The target is a putative cAMP-dependent kinase protein from Stappiaceae, possibly a single domain of it.

Target sequence: MSLAQDIAILKQIPTLSDFQDDQLRLLAFSAESMDYNRGQRLFDQGDRADGGLVITSGTVSLQTRTKDGFEEIERVGQGTLLGETALLAENKRPCRAEAVDGVRIIRIRRALFKRMIQEFPELAQRLLDQRAQQFRETVSALKPIGEKMAELEQINAERRVRDDEKQS

Starting binder sequence: NEERIEALRRLLRELAQMIALYMAKIASHEATSSEKIELYVEIGFFQNWFEEVIKAFFSKFSEDDFIDKVERLARKFEEEAQ

Predicted structure:
Amino acid sequence: MSLAQDIAILKQIPTLSDFQDDQLRLLAFSAESMDYNRGQRLFDQGDRADGGLVITSGTVSLQTRTKDGFEEIERVGQGTLLGETALLAENKRPCRAEAVDGVRIIRIRRALFKRMIQEFPELAQRLLDQRAQQFRETVSALKPIGEKMAELEQINAERRVRDDEKQS
Amino acid sequence: NEERIEALRRLLRELAQMIALYMAKIASHEATSSEKIELYVEIGFFQNWFEEVIKAFFSKFSEDDFIDKVERLARKFEEEAQ
Repeated sequence: MSLAQDIAILKQIPTLSDFQDDQLRLLAFSAESMDYNRGQRLFDQGDRADGGLVITSGTVSLQTRTKDGFEEIERVGQGTLLGETALLAENKRPCRAEAVDGVRIIRIRRALFKRMIQEFPELAQRLLDQRAQQFRETVSALKPIGEKMAELEQINAERRVRDDEKQS
Repeated sequence: NEERIEALRRLLRELAQMIALYMAKIASHEATSSEKIELYVEIGFFQNWFEEVIKAFFSKFSEDDFIDKVERLARKFEEEAQ
């Protein structure tokens, strides 16, 4: 997989979509490329995460523990970033990741991503703006529900007053 | 059904308070890159929590079914008020 192909894949990832070509090139050059054979685990559920994994080739099965063992919850492929939060904060892998076929990934360690932000401080503001907009959109989707509930409560209050007047 | 409506109202109030807090932090003084990243992560955890809570709350109805029931009840009460 060429560096140019890696850069193109990184560009498709929403978290990285506002990075400039020079920034993506630095990230792709500095990250670790790794290969996995069918059946190999990329990570296990509960593992300490030190960064994110970008799938550049192949298919990965995401699995979670149940009473009957591990069950697949999703399959993901090229252009998927696993562990976005782990780029910025310590956390644990929420699921198991297992290669379905021949898989190639780019590992972006948290230290590397934090260094990118130090070198390009404007990226912090861009990430924050993107997150804030997603947050506002989620809240806007709930506003009509709250308005309908308030309307019903007002109608009920008016009906109870009217019923009381009929009984007087 | 009244317990569910009151639970949703509490959730919406808590959400509105948290939104106001985060919007104030975004709009305040210039923050360092480190402080912006901390806020990015905090909002992300809160949004994931919120989305999971909303999914759990509406797991028995689609959102559209719930809204339709609310609208039908409103029309019925308006008709009876006339």

All structures, and all gains or losses in binding, are computed rather than measured.

Step 1 applies Leu8Ile + Leu12Val + Gln47Thr to the starting binder. In helix 1, Leu8 touches target Met149 and Leu12 has no stable partner; in helix 2, Gln47 contacts target Phe135 and hydrogen-bonds to Thr138. The combination is predicted to boost binding and becomes the baseline. Ile8 keeps its contact, Val12 reaches target Leu142 and Thr47 packs against Thr138, while binder Phe50 gains target Val139. Closer nonpolar packing may outweigh the lost hydrogen bond.

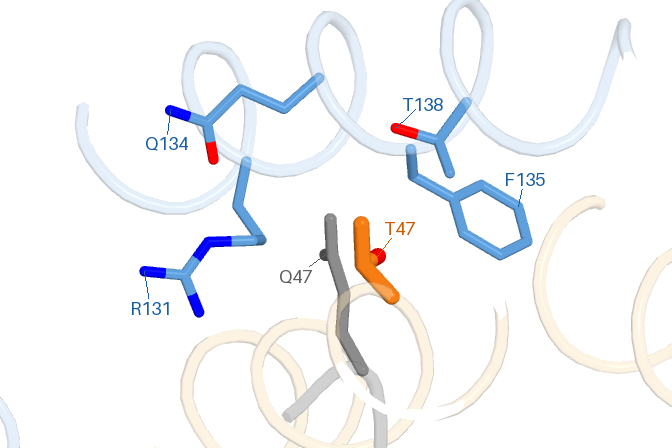
Gln47Thr beside target Phe135 and Thr138, with the old side chain gray, the new one orange and target residues blue. These views use one predicted model apiece and draw its polar contacts as dashes; the text goes by what most predictions agree on, which may be fewer bonds.

Step 2 introduces Phe46Trp + Glu51Arg + Ile54Thr in helix 2. Phe46 lies against target Phe135, Glu51 hydrogen-bonds to Thr138, and Ile54 touches Ala141 and Ile145. Binding is predicted to diminish sharply, and the baseline stays. No reliable complex is modelled, so extra bulk, charge reversal and lost hydrophobicity all remain possible causes.

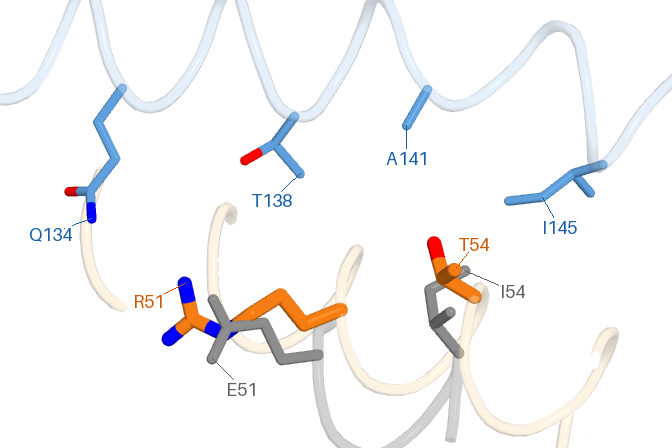
Ile54Thr and Glu51Arg with target Gln134, Thr138, Ala141 and Ile145.

Step 3 tests Ile19Gly + Tyr40Phe. Ile19, in helix 1, covers target Phe135 and Val139. Tyr40, in helix 2, sits among target Leu88, Leu127 and Arg131 and hydrogen-bonds to Glu84 and Arg131. The pair is predicted to diminish binding greatly and is dropped. Phe40 keeps the packing and a backbone bond to Arg131 but loses the hydroxyl's bonds, while Gly19 only grazes its partners. Glycine probably leaves a cavity and may weaken the helix.

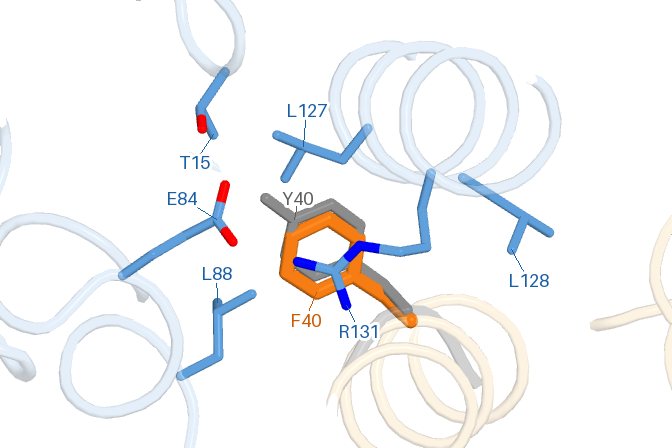
Tyr40Phe with target Glu84, Leu88, Leu127 and Arg131.

Step 4 combines Arg9Met + Phe50Leu + Glu51Ser. Arg9, in helix 1, forms a salt bridge with target Glu153; Phe50 spans target Thr138, Val139 and Leu142, and Glu51 bonds to Thr138. Predicted binding falls steeply, leaving the baseline in place. Met9 trades the salt bridge for target Ile145 and Met149, Leu50 loses Val139, and Ser51 hardly reaches Thr138. Binder Glu2 also loses its salt bridge to target Arg160. Both weaker charge pairing and thinner packing may contribute.

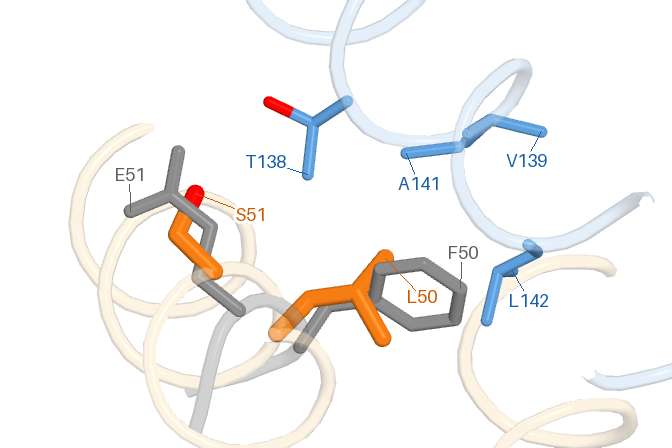
Phe50Leu and Glu51Ser with target Thr138, Val139, Ala141 and Leu142.

Step 5 makes Tyr40Trp + Phe57Ile. Tyr40 occupies the pocket lined by target Glu84, Leu88, Leu127 and Arg131, and Phe57, farther along helix 2, touches target Ile145 and Lys148. A boost in binding is predicted, and both substitutions enter the baseline. Trp40 adds packing on target Glu84 and Thr85 and a hydrogen bond to the Leu127 backbone, whereas Ile57 has no consistent contact. The larger indole plausibly fills the pocket better, and the tyrosine's bond to Glu84 appears dispensable.

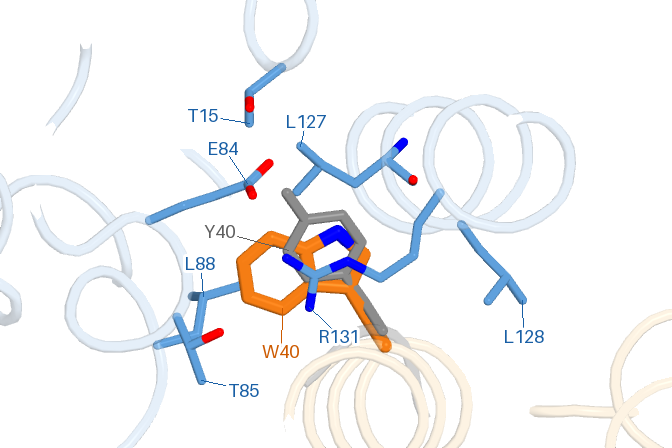
Tyr40Trp among target Glu84, Thr85, Leu88, Leu127 and Arg131.

Step 6 examines Tyr22Met + Phe46Val, replacing aromatic residues on helices 1 and 2 that both rest on target Phe135. The change is predicted to diminish binding and is not kept. Met22 and Val46 still touch Phe135, but binder Val12 and Leu15 lose target Leu142. Aromatic rings may enclose Phe135 more fully and help hold the helices in position.

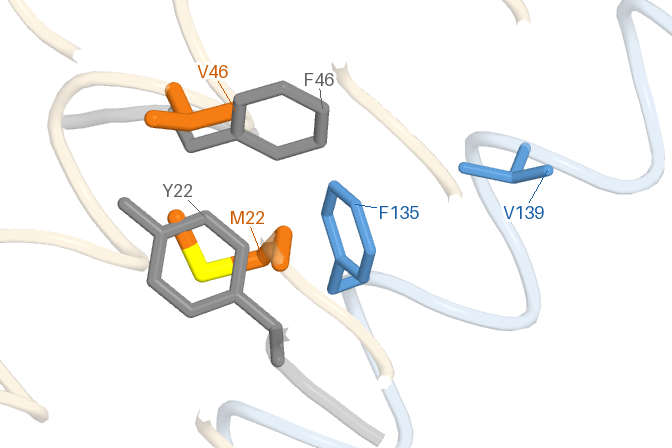
Phe46Val and Tyr22Met with target Phe135 and Val139.

Step 7 brings in Leu15Ile + Ile19Leu + Leu39Val. In helix 1, Leu15 meets target Leu142 and Ile19 meets Phe135, Val139 and Leu142; in helix 2, Leu39 meets target Leu128. The set is predicted to diminish binding severely and is discarded. The binder's placement becomes uncertain. Since all three positions stay aliphatic, side-chain shape may matter as much as hydrophobicity.

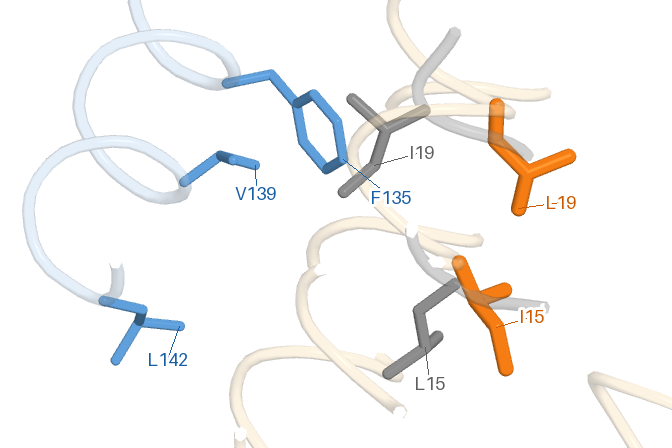
Ile19Leu and Leu15Ile with target Phe135, Val139 and Leu142.

Step 8 tries Ser28Lys + Ser33Val. Ser28 is a loop residue with no regular target contact, and Ser33, in helix 2, only brushes target Pro121 and Ala124. Predicted binding is essentially unchanged, and the baseline is retained. Lys28 finds no partner and Val33 merely skims target Ile117, Pro121 and Ala124, suggesting that both positions are peripheral.

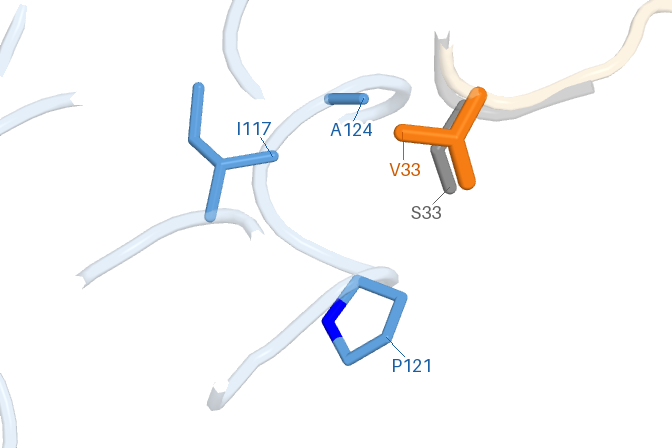
Ser33Val near target Ile117, Pro121 and Ala124.

Step 9 pairs Ser33Gln + Phe50Asp, altering the edge residue near target Pro121 and Ala124 and the ring over Thr138, Val139 and Leu142. A large loss of binding is predicted, so neither is adopted. No dependable binding arrangement emerges. Asp50 is the likelier cause, because burying a carboxylate against a largely nonpolar surface is costly.

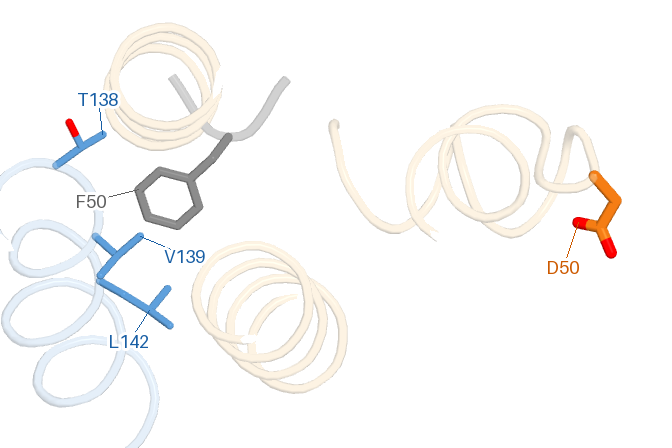
Phe50Asp with target Thr138, Val139 and Leu142, the variant superimposed on the baseline's pose.

Step 10 introduces Leu15Trp + Lys36Gln. Leu15 contacts target Leu142, while Lys36, in helix 2, runs along target Ala124, Gln125 and Leu128 and hydrogen-bonds to Gln125. These substitutions are predicted to diminish binding markedly and are set aside. Gln36 preserves the lysine's contacts, but Trp15 makes no lasting contact, the binder shifts, and Val12 also loses target Leu142. The indole may be too bulky for position 15.

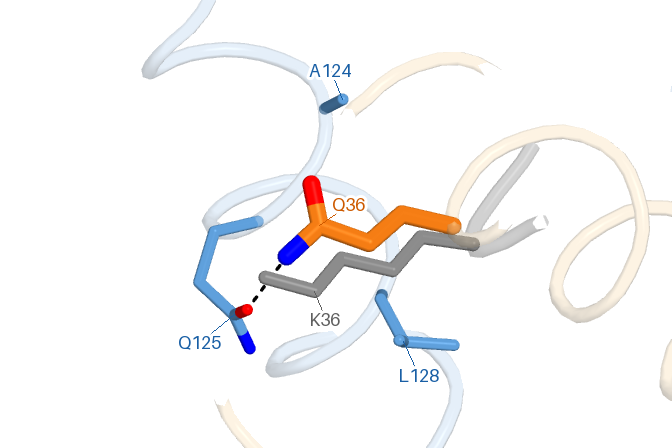
Lys36Gln with target Ala124, Gln125 and Leu128.

Step 11 tests Val12Ile + Leu39Met, at residues touching target Leu142 and Leu128, respectively. Binding is predicted to diminish greatly, and the baseline stands. Met39 retains Leu128, but Ile12 moves to target Ile145. Binder Leu15 loses target Leu142, and binder Ile26 loses target Phe135. Helix 1 may seat less well, although these modest changes do not fully explain so large an effect.

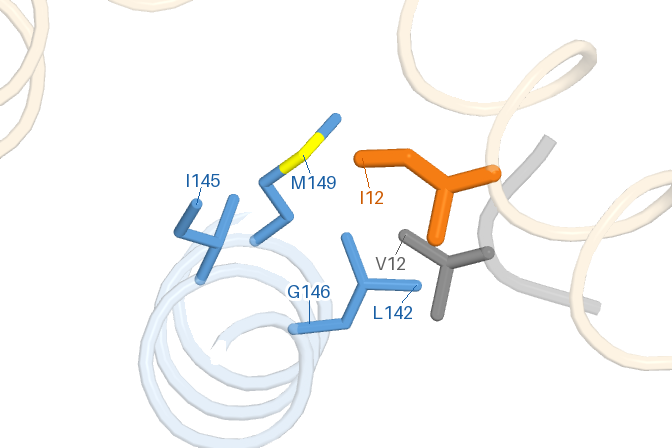
Val12Ile with target Leu142, Ile145, Gly146 and Met149.

Step 12 makes Trp40Val + Val41Trp. Trp40 fills the pocket between target Leu88, Leu127 and Arg131, and neighboring Val41 touches target Leu88 and Ala89. The exchange is predicted to diminish binding substantially and is rejected. The binder repositions, with Val40 against target Ala124 and Leu128 and Trp41 against Leu88, Lys114 and Ile117. The hydrogen bonds at position 40 vanish, and a ring one residue along apparently cannot replace the one in the pocket.

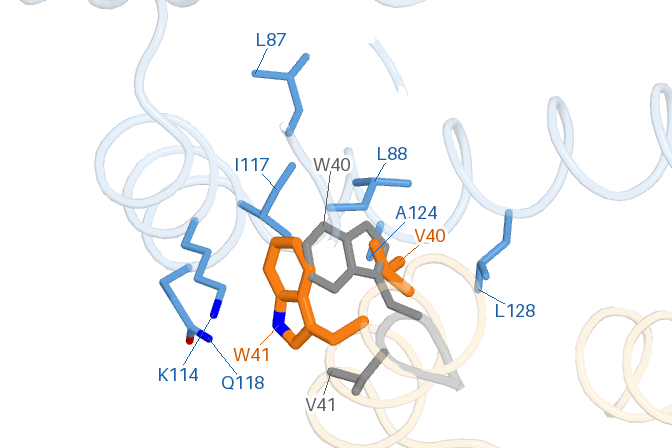
Trp40Val and Val41Trp with target Leu88, Lys114, Ile117, Ala124 and Leu128, the previous binder superimposed on the new pose.

Step 13 combines Val12Ile + Ile19Phe + Phe58Tyr. Val12 touches target Leu142, Ile19 covers Phe135, Val139 and Leu142, and Phe58, in helix 2, rests on Ile145. Predicted binding diminishes, so the baseline is unchanged. Ile12 adds target Ile145, Phe19 exchanges Leu142 for Arg136, and Tyr58 hydrogen-bonds to the Ala141 backbone, while binder Ile26 loses target Phe135. Larger side chains may displace helix 1, but the contacts give no clear explanation.

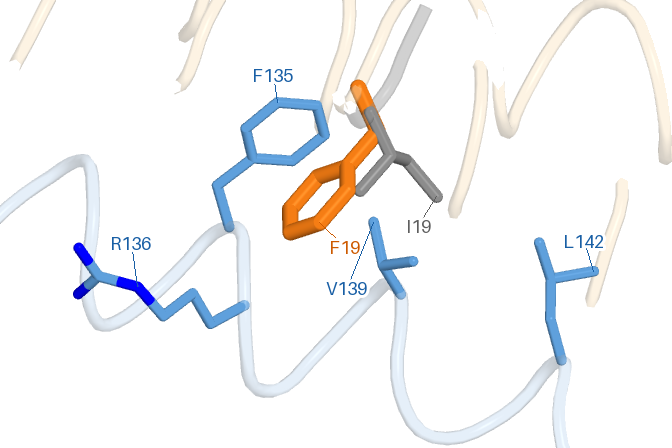
Ile19Phe with target Phe135, Arg136, Val139 and Leu142.

Step 14 applies Lys36Ile + Ile43Leu in helix 2. Lys36 lies along target Ala124, Gln125 and Leu128, bonding to Gln125, and Ile43 contacts target Arg131 and Phe135. The pair is predicted to boost binding and forms the new baseline. Both residues keep their packing partners, though the hydrogen bond is lost. Isoleucine may suit this mostly nonpolar patch better than a charged side chain, and leucine generally favors helices; their contributions cannot be separated.

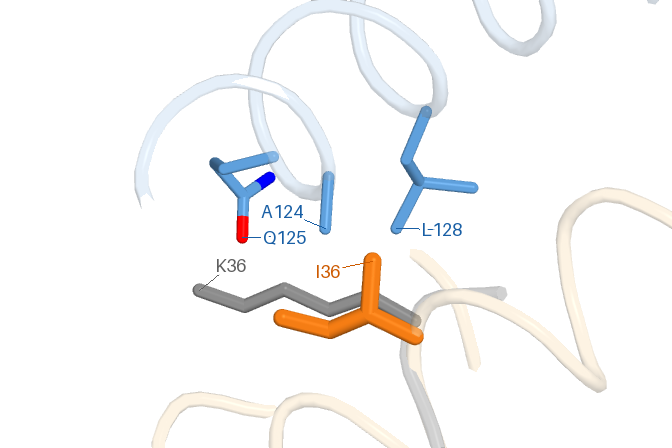
Lys36Ile with target Ala124, Gln125 and Leu128.

Step 15 examines Met23Leu + Phe50Tyr. Met23, in helix 1, touches target Phe135 and Arg136, and Phe50 lies on Thr138 and Val139. A steep decline in binding is predicted, and neither substitution is kept. The complex cannot be modelled with confidence. Either a hydroxyl near nonpolar surface or the loss of methionine's flexibility could be responsible.

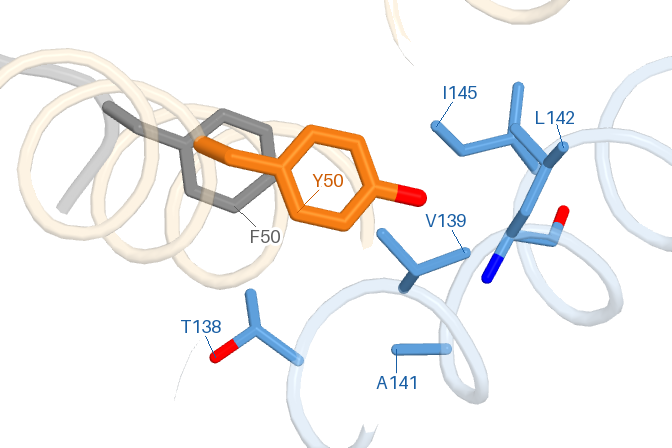
Phe50Tyr with target Thr138, Val139, Ala141, Leu142 and Ile145.

Step 16 tries Ile26Val + Phe50Tyr. Ile26, in helix 1, contacts target Ala132 and Phe135, while Phe50 covers Thr138 and Val139. This variant is predicted to diminish binding sharply and is dropped. Again no reliable placement is found. The shared tyrosine is suspect, although shortening residue 26 could also loosen packing.

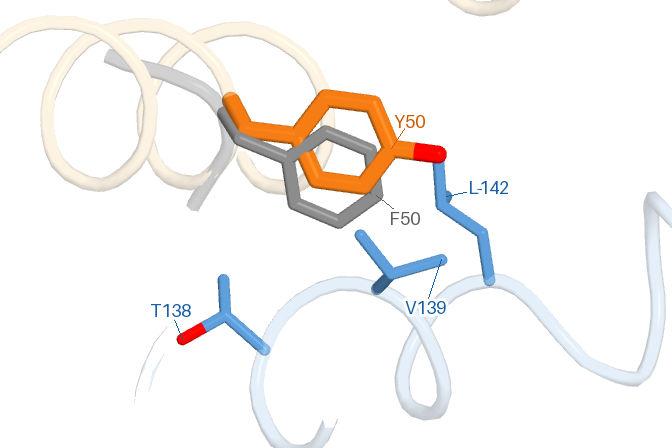
Phe50Tyr with target Thr138, Val139 and Leu142.

Step 17 tests Ile19Gly + Phe50Tyr, at residues that both touch target Val139, with Ile19 also on Phe135 and Phe50 on Thr138. Binding is predicted to diminish greatly, and the baseline holds. Gly19 makes only glancing contact, Tyr50 moves off Thr138 toward target Phe135 and Leu142, and binder Tyr22 loses Phe135. The nonpolar cluster probably rearranges around the gap. Every Tyr50 variant carries another substitution, so tyrosine's own effect remains unresolved.

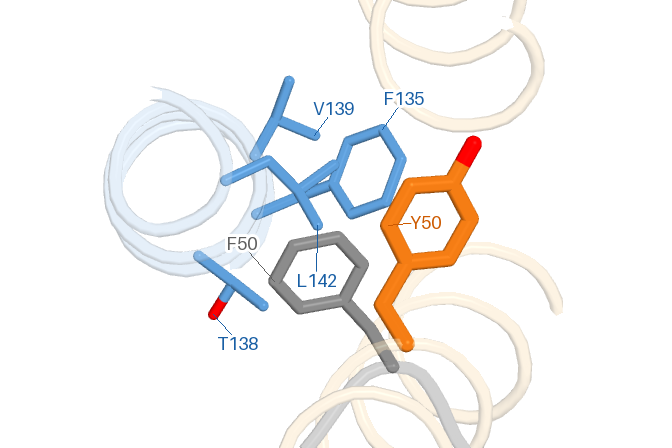
Phe50Tyr with target Phe135, Thr138, Val139 and Leu142.

The best design is the baseline from step 14, which carries Leu8Ile + Leu12Val + Lys36Ile + Tyr40Trp + Ile43Leu + Gln47Thr + Phe57Ile. It is predicted to bind far better than the starting binder, with a confidently modelled interface.

Final binder sequence: NEERIEAIRRLVRELAQMIALYMAKIASHEATSSEIIELWVELGFFTNWFEEVIKAIFSKFSEDDFIDKVERLARKFEEEAQ

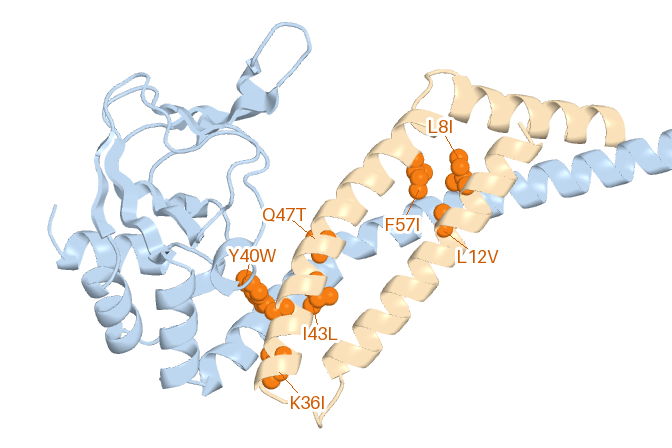
The final complex, with the target pale blue, the binder pale orange and the substituted side chains as orange spheres.

The predictions favor a largely hydrophobic face on binder helices 1 and 2, though no substitution was assessed alone. Binder position 40 suits a large aromatic, preferably tryptophan, that fills the pocket at target Leu88, Leu127 and Arg131 and bonds to the Leu127 backbone. Target Phe135 is best enclosed by aromatics at binder positions 22 and 46 together with Ile19, Met23, Ile26 and Leu43. Binder Ile36 and Leu39 cover target Leu128, Thr47 and Phe50 lie over Thr138, and Val12 and Leu15 meet Leu142. Farther along, nonpolar binder residues 54, 57 and 58 cover target Ile145, while binder Arg9 and Glu2 pair with target Glu153 and Arg160.

The predictions disfavor glycine at binder position 19, added bulk at 12, 15 or 19, moving the tryptophan from 40 to 41, and replacing Phe50 with a smaller, charged or hydroxylated side chain. Closely fitted nonpolar packing appears to count for more than preserving every hydrogen bond.